Mutating a minibinder against a YbjN domain-containing protein

An arginine sits midway along an exposed strand of the target, a YbjN domain-containing protein from Eubacteriales, with a tyrosine on one side and a glycine on the other. A 70-residue minibinder is modelled against this strand. All structures and binding effects here are computed predictions, with no experimental measurement behind them.

Target sequence: MASYLPDERVDPAAALLEALAYNGIPYRGEKDGVRFVFEDGSRRWETVCRYAPQTVMIYGVYPFPVADKGRALHQANQVNATLTRGGLFLSGERIVLRVSADLFDAYSAQESITRALEYSAGVMKHFWTQMEACAKQSGVFQH

Starting binder: MKRLSVAELREIIKKNFTAGVEYLKEFLDEIENGEDVDDSDNVSAFLNLGGEIRRVLVYLEDGELVLEVQ

This is the structural model for those sequences.
Amino acid sequence: MASYLPDERVDPAAALLEALAYNGIPYRGEKDGVRFVFEDGSRRWETVCRYAPQTVMIYGVYPFPVADKGRALHQANQVNATLTRGGLFLSGERIVLRVSADLFDAYSAQESITRALEYSAGVMKHFWTQMEACAKQSGVFQH
Amino acid sequence: MKRLSVAELREIIKKNFTAGVEYLKEFLDEIENGEDVDDSDNVSAFLNLGGEIRRVLVYLEDGELVLEVQ
Repeated sequence: MASYLPDERVDPAAALLEALAYNGIPYRGEKDGVRFVFEDGSRRWETVCRYAPQTVMIYGVYPFPVADKGRALHQANQVNATLTRGGLFLSGERIVLRVSADLFDAYSAQESITRALEYSAGVMKHFWTQMEACAKQSGVFQH
Repeated sequence: MKRLSVAELREIIKKNFTAGVEYLKEFLDEIENGEDVDDSDNVSAFLNLGGEIRRVLVYLEDGELVLEVQ
């Protein structure tokens, strides 16, 4: 195969940075992606975006460590059954939401990323209380 | 764009409480502490420049700090 990458006309890095700028989202940029914090009132969570071929992967991190991994996985599985895309998974002690933005062409890439970011934030907010209930009992010391 | 020192950028952000300033402070700390920061690292933030809130991109180019107003 002459190409190891999807259509090079779509630059995931450029499209992501344009989407963040358009949406007024400040960020720290790095070689393979960006990171920033979403806020919803007193709720704050780290979001990490990573470049992949014709895709931007968006990782939203619930800020509380889980008390029981088995229970957290069961709850994540229940939520996953309701999602139209992406999924929750346990990474270390935290539940993480992964949502991908599929980039079909340079014209639509920014909108695709914006909608994926909105979906990620919406899911994180919608299931916040359910995921928080999986947290360690001393959640007041979350750092 | 504008080339500046870490000290000059710290003065610009000293009384700035707009979005993303915390990323700028972290970035400058990393540069001063000699951490592994290179041309692929950048920060997008909003700064109050001359009474207007402007979007800025801050990065290193040939080892020099660049502030780009967008």

The binder's first strand pairs with the backbone of target Tyr27 and Gly29, while its second helix lies over target Pro26 and that arginine, Arg28. Each candidate is made from the reference, the best design so far, and compared with it.

1. E30D shortens a glutamate in the binder's second helix that forms a salt bridge with target Arg28. Predicted affinity is about the same, and the reference stays. Aspartate keeps the bridge, and binder Glu26 now pairs with Arg28 too, so either length of acid seems able to reach this flexible side chain.

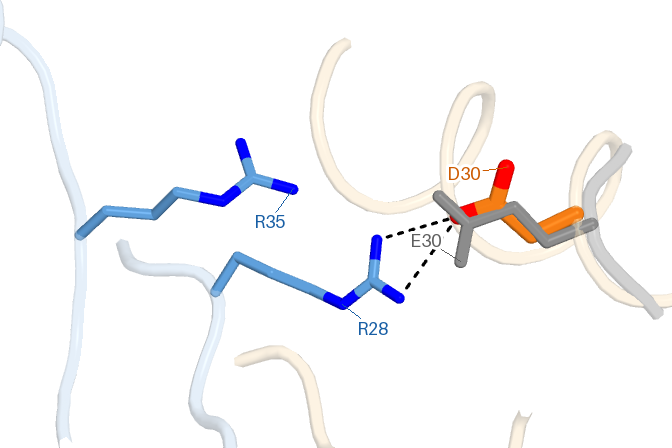
E30D near target Arg28 and Arg35, with the old side chain gray, the new one orange and target residues blue. Only one of the repeated predictions is pictured each time, with dashes for its possible hydrogen bonds; a bond that most other predictions lack is treated as absent in the text.

2. S44A removes the hydroxyl from a first-strand serine that rests against target Tyr27 and shares a backbone hydrogen bond with it. The calculation favors the mutation, and it enters the reference. Alanine preserves both interactions, although binder Ala19 and Phe27 ease away from the target. A small nonpolar group may suit the neighboring aromatic ring better than a hydroxyl does.

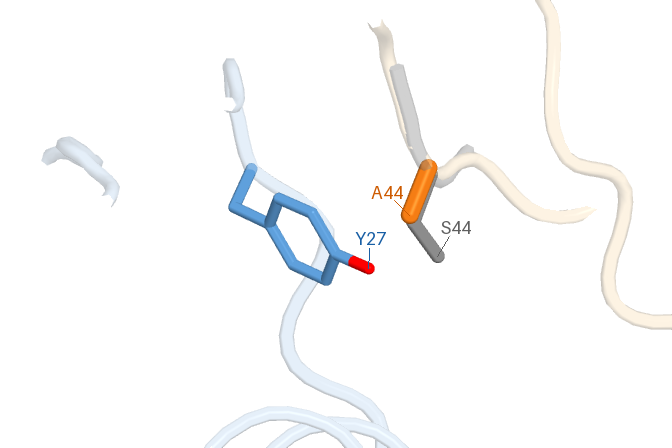
S44A beside target Tyr27.

3. F27D puts an acid in place of a second-helix phenylalanine that only grazes target Arg28. The modelled interaction gets much weaker. Binder Asp27 and Glu26 both form bridges to Arg28, but binder Glu30 loses its own, and Glu26 leaves target Arg35. The extra charge appears to reshuffle existing pairs, and losing the ring may also loosen the binder's packing.

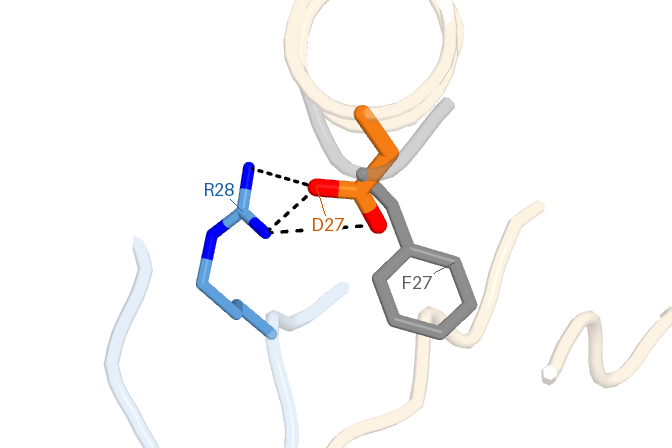
F27D beside target Arg28.

4. A44K places a long, positive side chain where binder alanine meets target Tyr27. Predicted affinity falls sharply. The strand pairing survives, but binder Tyr23 shifts, giving up target Pro26 and a hydrogen bond to the target Val37 backbone for other contacts, and binder Arg55 leaves target Ala21. Lysine probably fits only by disturbing its surroundings.

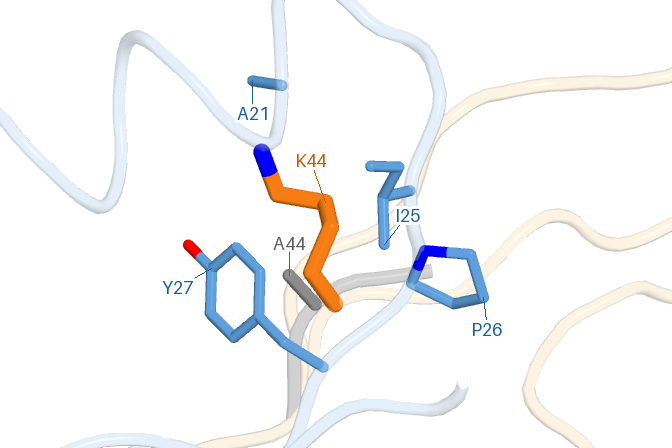
A44K with target Ala21, Ile25, Pro26 and Tyr27.

5. Y23L replaces a second-helix tyrosine that touches target Pro26, Tyr27 and Phe36 and hydrogen-bonds to the target Val37 backbone. The calculation is largely indifferent, so tyrosine stays. Leucine holds only Pro26 and Tyr27, while binder Phe27 settles back onto target Arg28. That packing may offset what is lost.

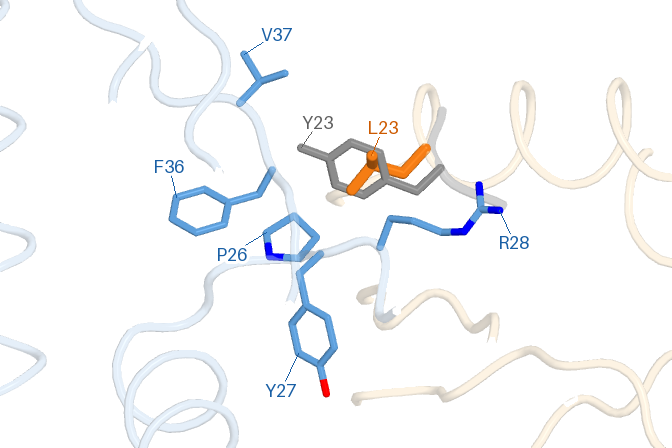
Y23L among target Pro26, Tyr27, Arg28, Phe36 and Val37.

6. A19P changes a binder loop alanine in glancing contact with target Pro26. Predicted affinity rises substantially, making this candidate the reference. Proline touches Pro26 just as lightly, but binder Arg55 gains a hydrogen bond to the target Ile25 backbone, and binder Phe46 leaves Pro26. Since proline restricts backbone motion, it may hold the loop in a useful shape; its own contact does not explain the gain.

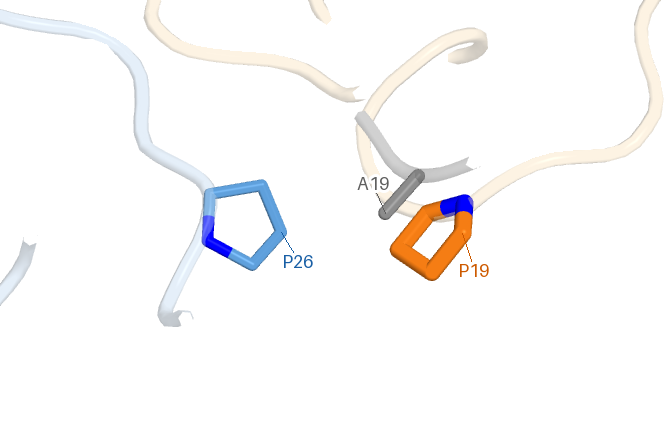
A19P next to target Pro26.

7. Y23M, N42T and R55V come together. Binder Tyr23 covers the patch around target Pro26, Asn42 pairs with target Gly29, and Arg55, on the second strand, reaches target Ala21 and Ile25. The combination is strongly disfavored by the calculation. Methionine keeps the packing without the hydrogen bond, threonine keeps only the backbone pairing, and valine makes no lasting contact. Any of these losses could contribute.

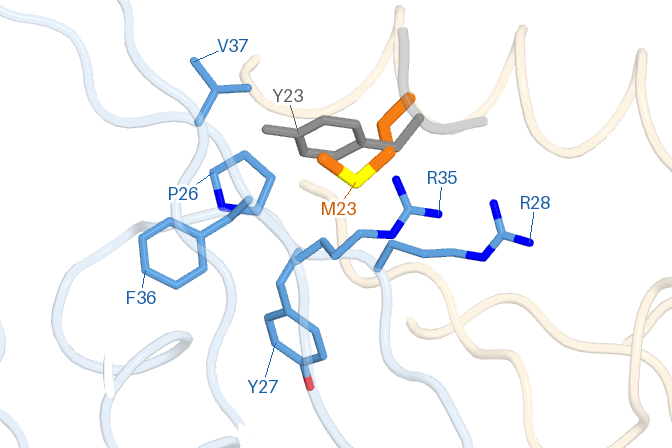
Y23M with target Pro26, Tyr27, Arg28, Arg35, Phe36 and Val37.

8. D41H exchanges a binder loop aspartate, salt-bridged to target Arg28, for histidine. This is expected to hurt badly. The binder can no longer be placed reliably, which suggests that the charge pair helps locate the adjoining strand.

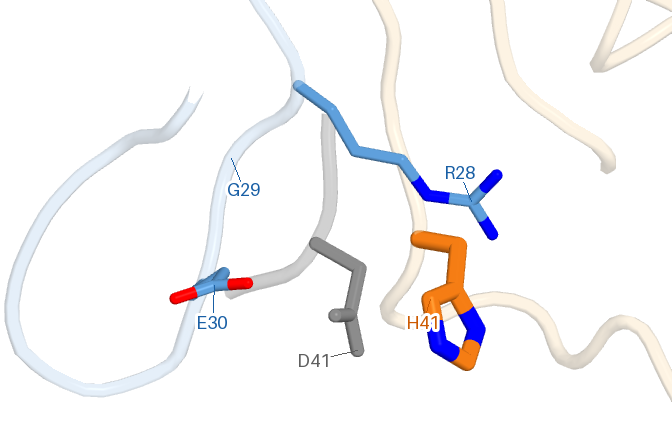
D41H near target Arg28, Gly29 and Glu30.

9. E26I makes a second-helix position hydrophobic. Its glutamate initially paired with target Arg35 but has no persistent partner in the reference. The modelled interaction hardly changes, and the mutation is not kept. Isoleucine finds no partner either, so the position seems peripheral.

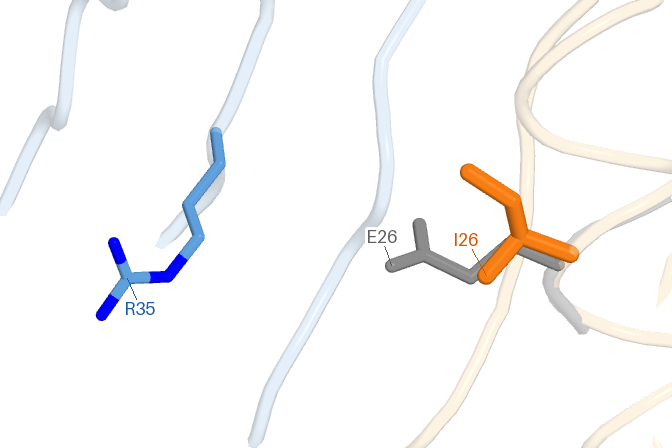
E26I near target Arg35.

10. P19A, S40I and A44S restore two starting residues, beside target Pro26 and Tyr27, and replace a loop serine lying against target Lys31. There is a large fall in predicted affinity. Binder Ile40 turns to target Arg28 and the loop gains backbone hydrogen bonds, but binder Asp41 loses its salt bridge and Arg55 its bond to target Ile25. Undoing two earlier gains may be explanation enough, so isoleucine cannot be judged separately.

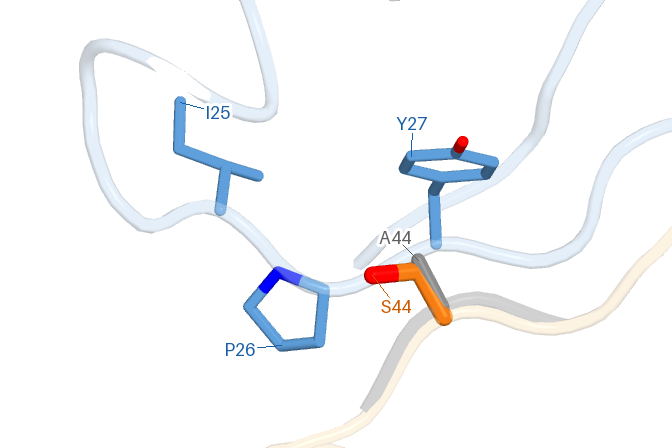
A44S with target Ile25, Pro26 and Tyr27.

11. A44D brings a negative charge to the binder alanine against target Tyr27. The modelled interaction gets weaker. Backbone pairing persists, but binder Arg55 loses its hydrogen bond to target Ile25. With serine, lysine and aspartate all behind alanine, this position appears to prefer a small nonpolar side chain.

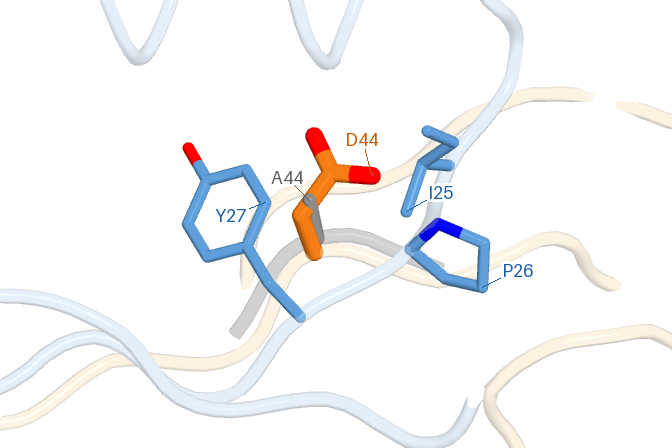
A44D with target Ile25, Pro26 and Tyr27.

12. R55V, now alone, removes the binder arginine that lies on target Ala21 and bonds to the Ile25 backbone. Predicted affinity drops steeply. Valine holds neither contact, presumably because it is short and has no side-chain hydrogen-bond donor. This mutation could account for much of the loss in candidate 7, though it does not clear the other two.

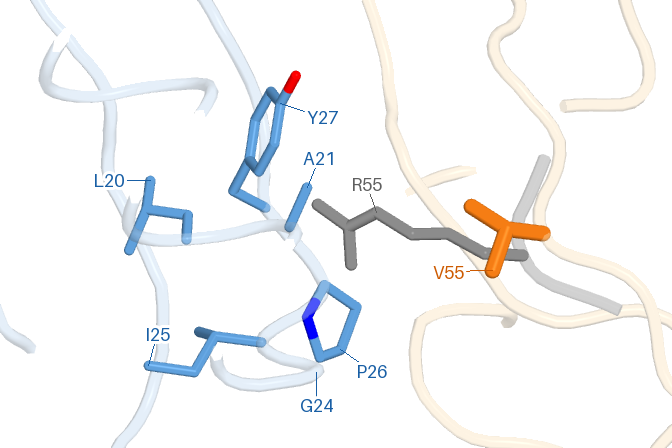
R55V facing target Leu20, Ala21 and Gly24 through Tyr27.

13. D41Y substitutes a large aromatic residue for the binder aspartate paired with target Arg28. The calculation disfavors it heavily. As with histidine, no dependable bound arrangement emerges. Both replacements remove the charge and add a ring, so lost attraction and crowding are both plausible causes.

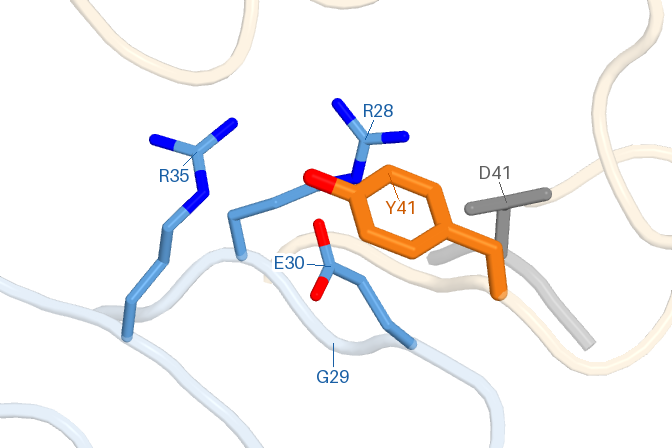
D41Y, overlaid on the reference pose, near target Arg28, Gly29, Glu30 and Arg35.

14. R55K keeps the positive charge of the binder arginine that contacts target Ala21 and Ile25. The mutation is expected to hurt, though less than valine. Lysine hydrogen-bonds to the Ala21 backbone in place of the earlier contacts. Charge alone seems insufficient, and arginine's longer reach and broad guanidinium group may let it pack and bond at once.

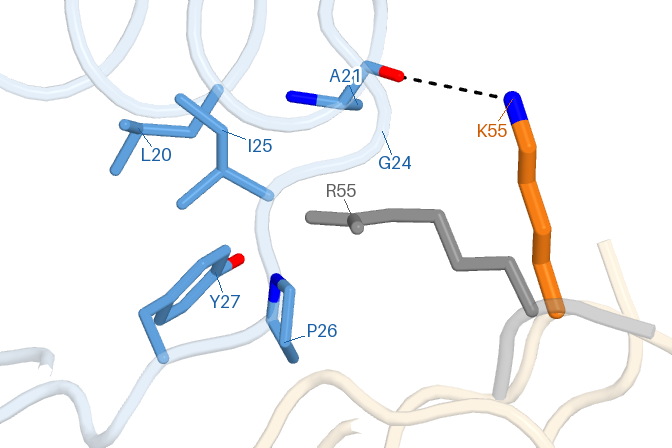
R55K facing target Leu20, Ala21 and Gly24 through Tyr27.

15. V37I, N42H and F46Y alter a binder loop valine with no regular target contact, the asparagine paired with target Gly29, and a first-strand phenylalanine on target Gly24. The modelled interaction gets stronger, and all three join the reference. Binder His42 retains the Gly29 contacts and adds packing and a hydrogen bond with target Tyr27. Binder Ile37 brushes target Arg28, and Tyr46 stays on Gly24. Histidine is the likeliest contributor, but no candidate isolates it.

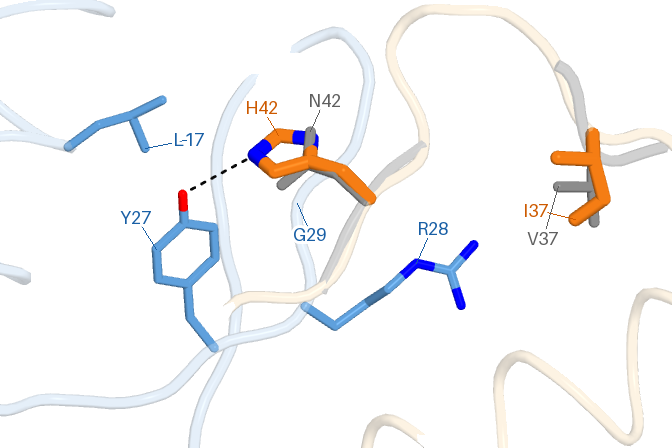
N42H and V37I with target Leu17, Tyr27, Arg28 and Gly29.

16. F27W, H42Y and R55Y put large aromatics at binder positions touching, respectively, target Arg28, Tyr27 and Gly29, and Ala21 and Ile25. Predicted affinity falls a long way. Most contacts remain, and binder Tyr42 even reaches target Leu17, but the hydrogen bond from position 42 to Tyr27 goes, as does the salt bridge of binder Asp41. The added bulk may disrupt these polar interactions, with the share of each mutation unknown.

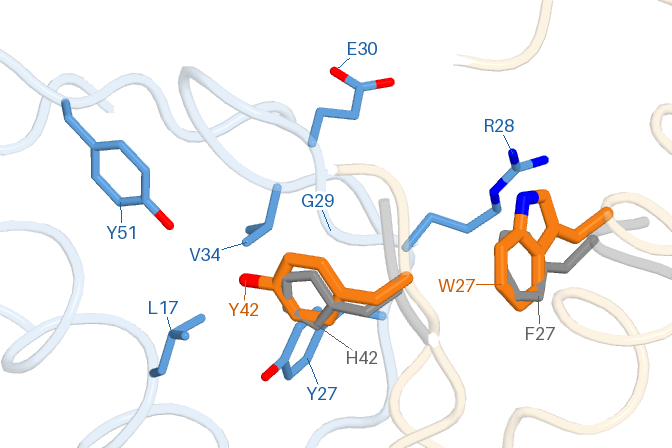
H42Y and F27W with target residues including Leu17, Tyr27, Arg28 and Gly29.

17. G20R, F27I and V43I change a binder loop glycine just touching target Pro26, the phenylalanine on target Arg28, and a strand valine that skims target Tyr27 and Arg28. Together they are expected to hurt greatly. The complex is too uncertain for contacts to be read. Replacing glycine might strain the loop, or the isoleucines might upset packing between helix and strand.

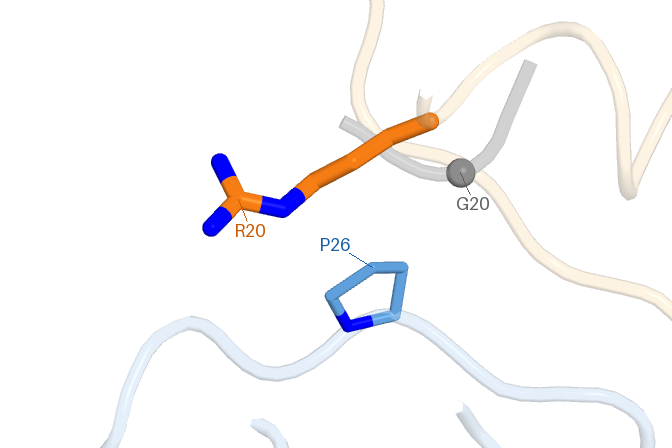
G20R, overlaid on the reference pose, beside target Pro26.

18. E30K, H42P and R55N replace the binder glutamate bridged to target Arg28, the histidine on target Tyr27 and Gly29, and the arginine at target Ala21 and Ile25. This candidate is strongly disfavored by the calculation, and its placement is unresolved. Each mutation has a plausible cost: lysine could repel Arg28, proline lacks the backbone NH used in strand pairing, and asparagine has far less reach than arginine.

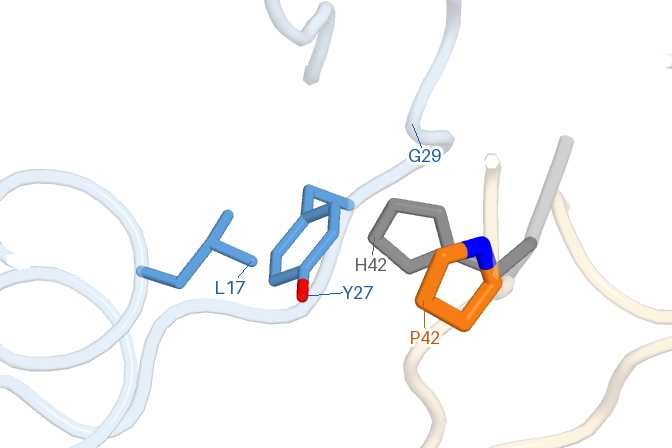
H42P, overlaid on the reference pose, with target Leu17, Tyr27 and Gly29.

The best design overall is candidate 15, carrying A19P, V37I, N42H, S44A and F46Y. The calculation favors it over the start by a wide margin and models its interface with confidence.

Final binder: MKRLSVAELREIIKKNFTPGVEYLKEFLDEIENGEDIDDSDHVAAYLNLGGEIRRVLVYLEDGELVLEVQ

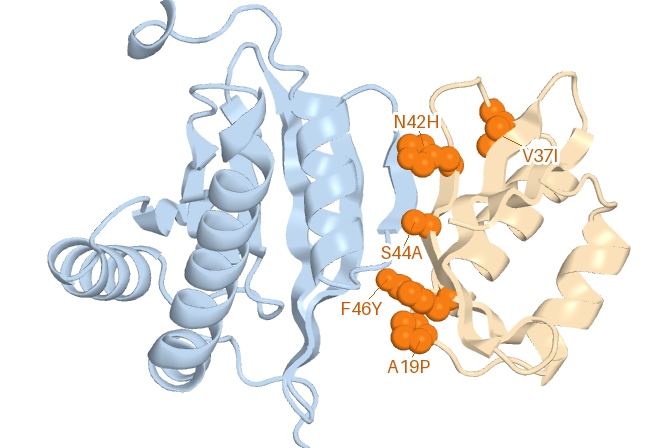
The final complex, with the target pale blue, the binder pale orange and side chains that differ from the start as orange spheres.

The predictions favor a binder that pairs a strand with target Tyr27 and Gly29 and secures both ends. At one end, binder Asp41 forms a salt bridge with target Arg28, supported by an acid of either length at position 30 and phenylalanine at 27. At the other, binder Arg55 lies against target Ala21 and bonds to the Ile25 backbone. Between them, binder position 44 does best as alanine, and histidine at 42 is favored in company with Ile37 and Tyr46. Proline suits binder loop position 19, while either tyrosine or leucine at 23 can cover target Pro26 and Tyr27.

The same predictions argue against charge at binder position 44, a ring replacing the acid at 41, a shorter side chain at 55, and another acid at 27. Extra contacts elsewhere are not expected to help when they come at the cost of the polar interactions at the strand's ends.